Swaps in a minibinder against a Chitinophaga sigma factor

The target was an RNA polymerase sigma factor from Chitinophaga, possibly one domain of it: MPLITDKHLLIKLKEGDEQAFRELYVRHHRQVLAFAIHLTHSAVDAEDILQDTFLRIWTNRSQLPDIERFDSYIFMIARNRTLDHLRKVALQQRLIDQVWANISDISEENPAIELDARESKHLVHQALEALSPQKQTVFQLSRQQGLSHEEIAQQLGLSKSRVKNLLVETLKHLRVFLARHSSLLTIFF

The starting minibinder: MKKLTLKEAEKVAEDFFNKDFKDPLSPKEAKEGKEEVIIYLKILFLKGYSSTEEEVLELAYLFAQ

Modelled complex:
């Protein structure tokens, strides 16, 4: 017997058929995973992208367009999810580079401060990675873009006091994380 | 396929974004996409992953949308 076509499965998927969804996943997940691994070089990140891709198809199933080729459609979604991921990675690296630039300026102004640049940058990177996405966003807007607490509050839909508290919590987190490395603690606090 | 040095990979990305301003990207969008690709190429090289020209163009095309 011939297999049910993707087009027939998509008709059932629009009606909320979970088995049709599972069959589309089984047929297509390896292609999506391979694509995401190719670009991210991370199996963990690629699994997250794969899951997000199929979750978006399920949650929007009643609004799916008339799809001629599901493989092309799902790669469009996966491509967009991968792009968003890579942009977040690049943004985090910009924050690390900005923090490092500030450290370098402080070291030039205070020659008694001695830094291992590679180790210090790695430690700042680890500290920033441990922050929640919301705290990373607030820190980036404040330090990289120079926005005031009020501007950040307006942009994120938060109160000014909430933004202040997030920044205080972020600095407290960085202080605790860097306490094991006294040279970095001196630079930030 | 030939693996590029970081400098060669950055050149490929820069050429892609600088030569294609006739497409719908604004100059600001092209600058931002170029910077993002270059940062990501640096991250890959620090992790030990070098890119071919084709792979750099795949990334550039992805960031150009």
């Amino acid at each position: 017997m011939p297999l049910i076509t993707d087009k027939h499965l998509l008709i059932k998927l629009k009606e909320g058929d979970e088995q049709a969804f599972r069959e589309l996943y089984v047929r297509h997940h390896r292609q999506v995973l391979a694509f995401a691994i190719h670009l991210t070089h991370s199996a963990v990140d690629a699994e997250d992208i794969l899951q997000d891709t199929f979750l978006r198809i399920w949650t929007n199933r009643s609004q799916l367009p008339d799809i001629e080729r599901f493989d092309s459609y799902i790669f469009m979604i996966a491509r967009n999810r991968t792009l968003d991921h890579l942009r977040k990675v690049a943004l985090q690296q910009r924050l690390i580079d900005q923090v490092w630039a500030n450290i370098s300026d402080i070291s030039e102004e205070n020659p008694a401060i001695e830094l291992d640049a590679r180790e210090s940058k790695h430690l700042v990177h680890q500290a920033l990675e441990a922050l929640s996405p919301q705290k990373q966003t607030v820190f980036q807007l404040s330090r990289q873009q120079g926005l005031s607490h009020e501007e950040i509050a307006q942009q994120l839909g938060l109160s000014k006091s909430r933004v202040k508290n997030l920044l205080v919590e972020t600095l407290k987190h960085l202080r605790v994380f860097l306490a094991r490395h006294s040279s970095l603690l001196t630079i930030f606090f | 396929m030939k693996k590029l040095t970081l400098k060669e990979a950055e050149k490929v990305a820069e050429d892609f974004f600088n030569k294609d301003f006739k497409d719908p990207l604004s100059p600001k969008e092209a600058k931002e996409g170029k910077e993002e690709v270059i940062i990501y190429l640096k991250i890959l090289f620090l992790k030990g992953y070098s890119s071919t020209e084709e792979e750099v163009l795949e990334l550039a095309y992805l960031f150009a949308q």

Nothing was measured; all structures and outcomes here were computed predictions.

The first candidate, E55->Y, yielded a far looser predicted binder than the starting design, which remained the parent. Binder E55, in helix 3, had rested against target H38, and with tyrosine there the binder could not be placed reliably. Either the bulky ring or the lost negative charge may have been responsible.

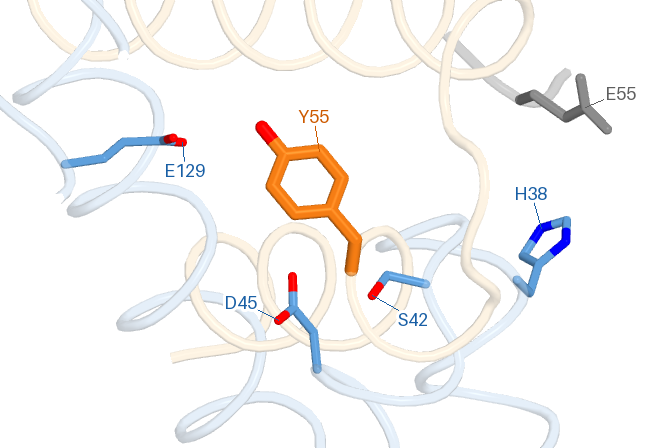
Overlay of E55->Y with target H38, S42, D45 and E129, showing the old side chain in gray, the new one in orange and target residues in blue. The close-ups each come from a single predicted structure, whose polar contacts are dashed; the discussion ignores those that don't recur across predictions.

Predicted affinity for Q65->A was compromised. The binder's last residue, Q65, had lain against target R79, and the alanine version had no dependable pose. A methyl group was probably too short to replace glutamine's long, polar side chain, and the swap was dropped.

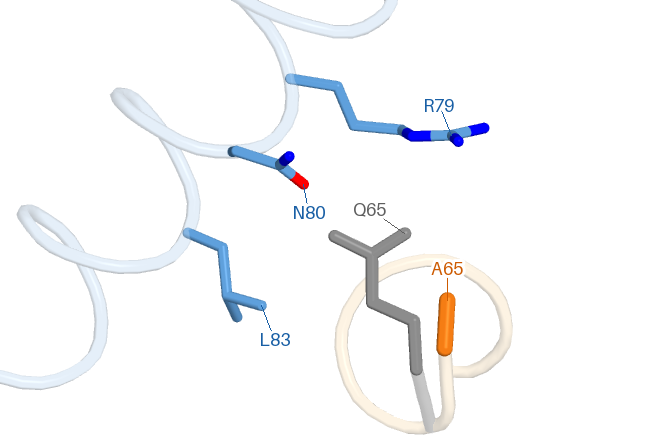
Overlay of Q65->A with target R79, N80 and L83.

According to the model, S51->L increased binding. Serine in this binder loop had no steady partner, whereas leucine grazed target H41, and binder Y40 gained a hydrogen bond to the backbone of target T40. So light a touch suggested that some of the benefit lay in how the binder was seated. This candidate became the parent.

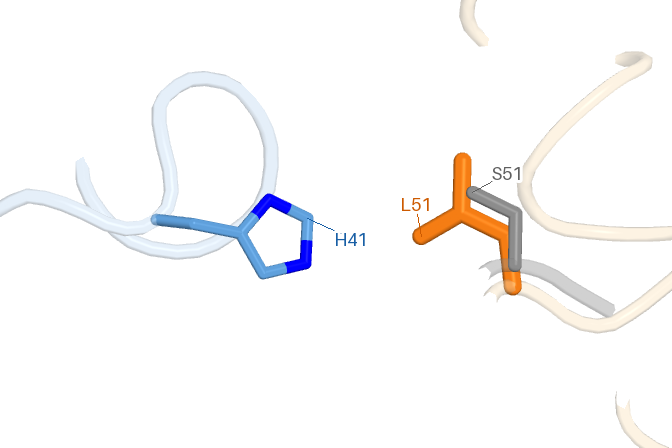
Overlay of S51->L with target H41.

The computed effect of E36->S with L44->V was a large drop in target engagement. In the parent's helix 2, E36 had formed a salt bridge with target R87, and L44 had leaned on target H41. The discarded candidate had no trustworthy pose. Serine removed a charge and valine shortened a nonpolar side chain, but their costs could not be separated.

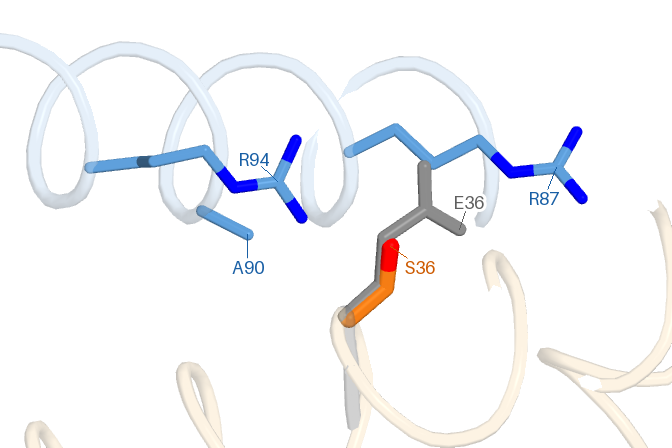
Overlay of E36->S with target R87, A90 and R94.

When E58->Q went into the binder, predicted affinity fell. Glutamine kept the hydrogen bond to target H38 and also packed against it, while binder Y40 lost its hydrogen bond to the backbone of target L39. An acid may have suited the histidine better than a neutral amide, though the contacts did not settle the cause. The parent kept E58.

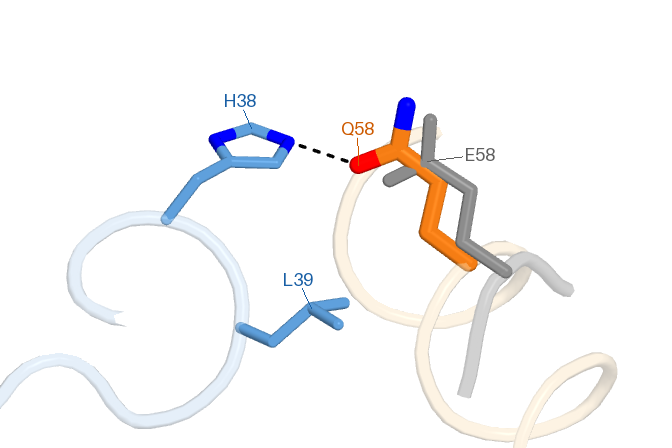
Close-up of E58->Q with target H38 and L39.

L46->W, applied to the parent, yielded a much looser binder in the prediction and was set aside. Binder L46, in helix 2, had touched target L167. With tryptophan no clear binding arrangement emerged, perhaps because its broad, rigid ring did not fit the space.

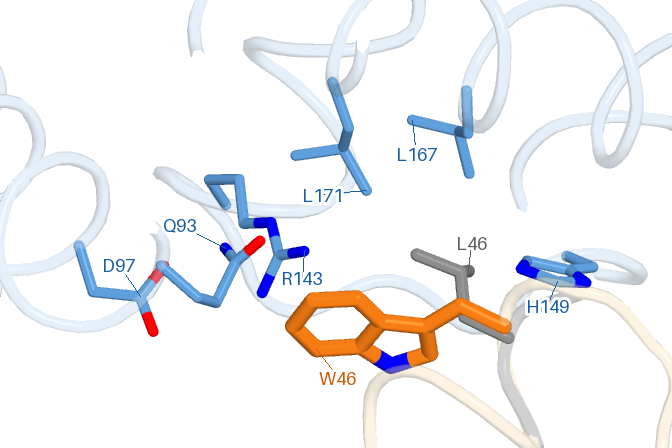
Overlay of L46->W with target Q93, R143, H149 and L167.

For E36->P, L62->R and Q65->D together, expected affinity was severely compromised. Binder E36 had paired with target R87, and binder L62 had packed against target R79 and L83. In this parent, Q65 touched those same two residues and hydrogen-bonded to target R79 and, through backbone, R87. The candidate could not be placed with confidence and was dropped. Proline could have disturbed helix 2 as well as removing the salt bridge, and arginine brought positive charge toward target R79, but neither was tested alone.

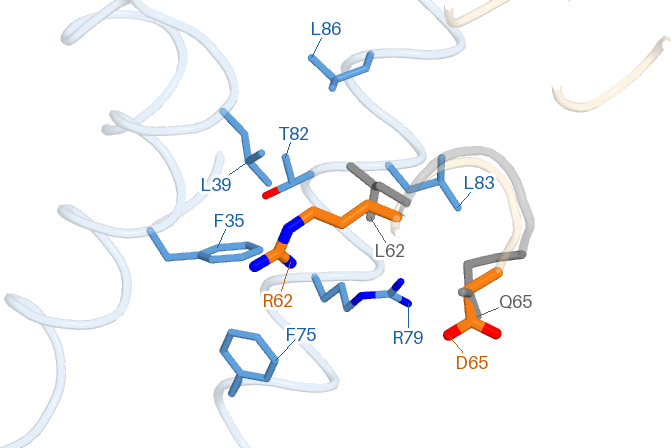
Overlay of L62->R and Q65->D with target L39, R79, T82, L83 and L86.

The model indicated that Y61->S left binding about the same. Binder Y61, in helix 3, had lain against target R79. Serine made a backbone hydrogen bond with that residue instead, and binder Q65 gained a hydrogen bond to target N80. The ring seemed dispensable, possibly because the polar contacts made up for it. The parent was unchanged.

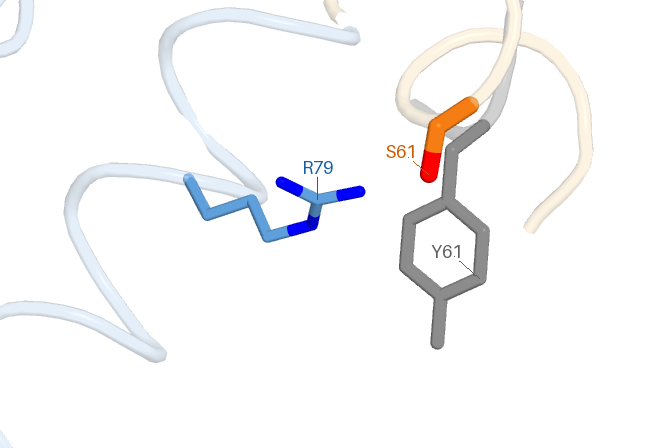
Close-up of Y61->S with target R79.

With L51->F and A60->S, modelled engagement was reduced relative to the parent. Phenylalanine lost the light contact of binder L51 with target H41, and binder position 60 had no steady partner before or after. The lost contact or serine's weaker preference for a helix could have mattered; neither swap was kept.

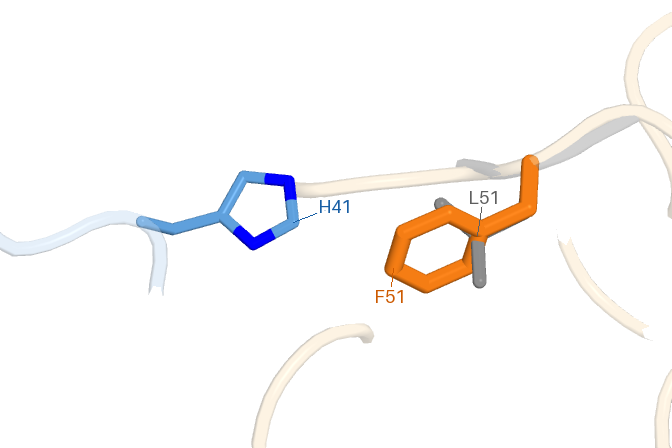
Overlay of L51->F with target H41.

When L46->R and Y61->D were put into the binder, predicted affinity rose sharply. Binder D61 replaced tyrosine's packing against target R79 with a salt bridge. Binder position 46 exchanged its contact with target L167 for one with S142, although the new arginine sat near the like charge of target R143. Binder Y40, E55 and E58 gained packing against target T40, H41 and H38, respectively.

Binder Y40 also lost its hydrogen bond to the backbone of target L39, so that bond appeared not to be essential. The new salt bridge was a plausible source of the gain, but neither swap was isolated. Both were carried into the new parent.

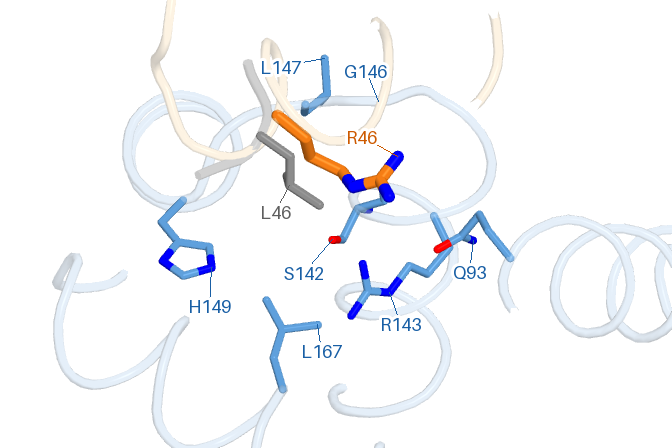
Close-up of L46->R with target S142, R143, H149 and L167.

I43->V yielded a binder predicted to be about equivalent to the parent. The smaller side chain in helix 2 kept isoleucine's contact with target Q93 and added target V89, while binder R46 gained packing against target R143. In exchange, binder E36 lost its packing with target A90, and binder Y40 its packing with target T40. These shifts seemed to cancel, and the parent stayed.

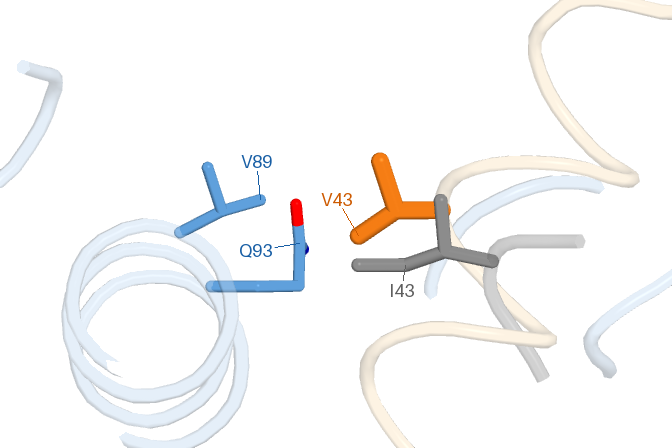
Close-up of I43->V with target V89 and Q93.

Computed affinity for L62->E was badly compromised, and the swap was rejected. Binder L62 had nestled against target R79 and L83, whereas glutamate gave no reliable pose. Despite the nearby arginine, this site probably called for a nonpolar side chain, since burying an acid against leucine strips it of water at a high cost.

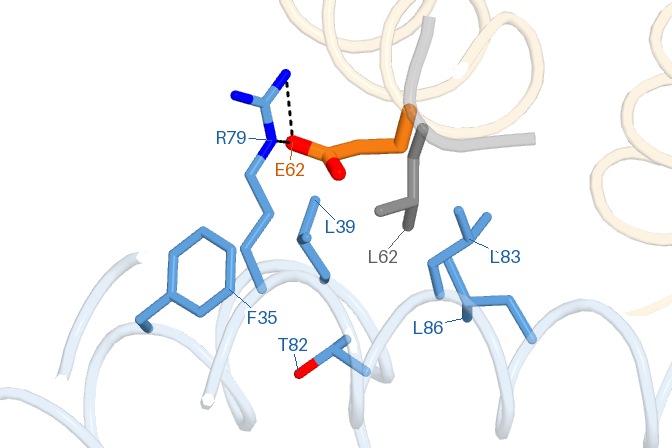
Close-up of L62->E with target F35, L39, R79, T82, L83 and L86.

According to the model, E36->Q, Y49->F and D61->N together greatly decreased binding. In the parent, E36 and D61 had formed salt bridges with target R87 and R79, and the binder's loop residue Y49 had rested on target H41. The candidate had no convincing placement and was dropped. Neutralizing both acids seemed a likelier cause than removing a hydroxyl, although the effects were not separated.

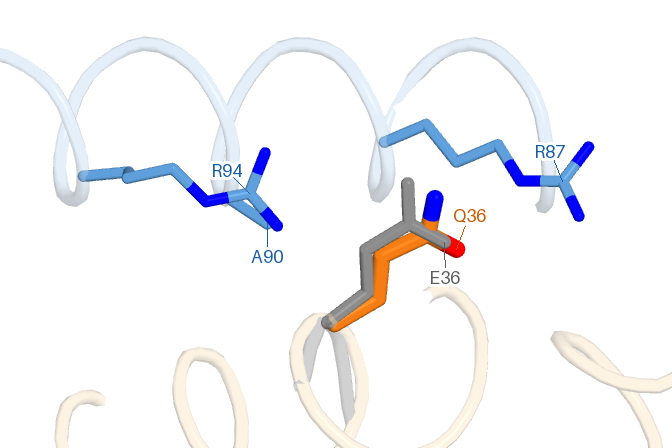
Overlay of E36->Q with target R87, A90 and R94.

The predicted effect of L41->I, I43->V and Y49->I was improved engagement, and this candidate became the parent. Binder position 41 still had no steady target contact, while binder V43 and I49 met target Q93 and H41 as their predecessors had. The contacts did not explain the gain. Since I43->V alone had been neutral, the other swaps or the combination presumably mattered.

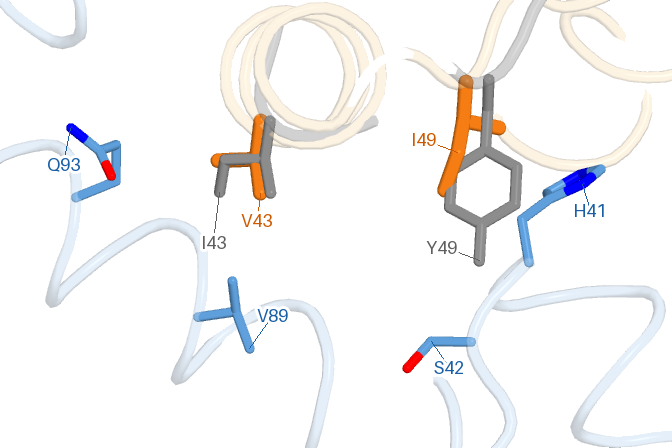
Close-up of I43->V and Y49->I with target H41, S42, V89 and Q93.

When F63->Y was introduced, expected affinity fell steeply. Binder F63, in helix 3, had packed against target L83, L86 and R87, and the tyrosine version could not be positioned reliably. The only addition was a hydroxyl, which suggested a snug, largely nonpolar site with no room or partner for it. Phenylalanine was retained.

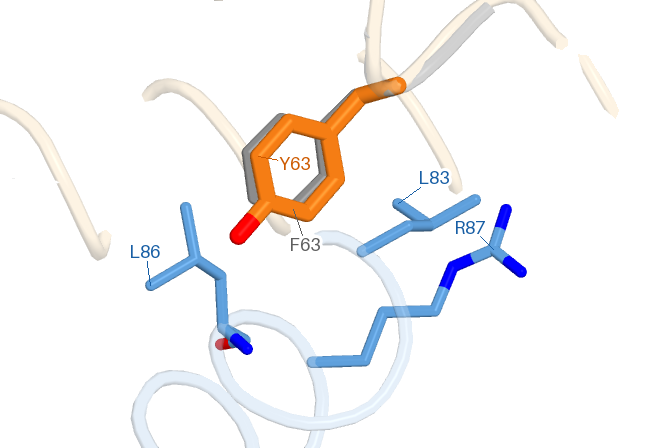
Overlay of F63->Y with target L83, L86 and R87.

E36->K, applied alone, yielded a far looser predicted binder and was discarded. Binder E36 had lain against target R87 and A90, forming a salt bridge with the arginine; with lysine, no dependable pose was found. Reversing the charge probably turned attraction into repulsion. This agreed with the poor showing of the candidates that carried serine, proline or glutamine here alongside other swaps.

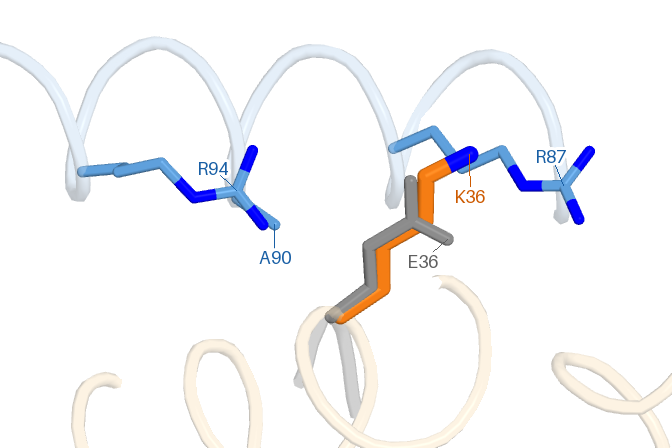
Overlay of E36->K with target R87, A90 and R94.

The best design carried L41->I, I43->V, L46->R, Y49->I, S51->L and Y61->D. It had a confidently modelled interface and was predicted to bind far better than the starting design.

Its sequence: MKKLTLKEAEKVAEDFFNKDFKDPLSPKEAKEGKEEVIIYIKVLFRKGISLTEEEVLELADLFAQ

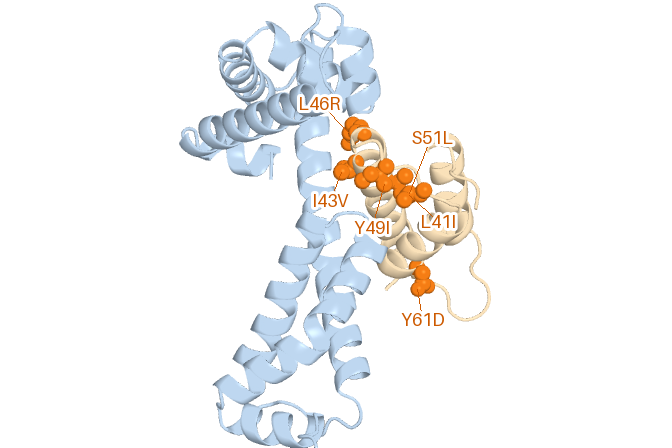
The whole final complex, with the target in pale blue, the binder in pale orange and the side chains that differ from the start as orange spheres.

Against this target, the predictions favored nonpolar packing flanked by acids. Binder L62 and F63 covered the patch around target L83 and L86, while binder E36 and D61 paired with target R87 and R79. The case for E36 was firmer, since D61 arrived with another swap. Along binder helix 2, I39, Y40 and a branched nonpolar residue at 43 met the target helix from L86 to R94, and binder Y40 hydrogen-bonded to the backbone of target T40, although binder positions 39 and 40 were never varied.

Near target H38 and H41, the predictions favored glutamates at binder 55 and 58, with aliphatic side chains at 44, 49 and 51 gathered around the second histidine. They also preferred glutamine to alanine at binder 65. The binder changes to avoid were a positive charge at 36, an acid at 62, a hydroxyl on the ring at 63, an amide in place of the acid at 58, and large aromatic rings at 46 or 55.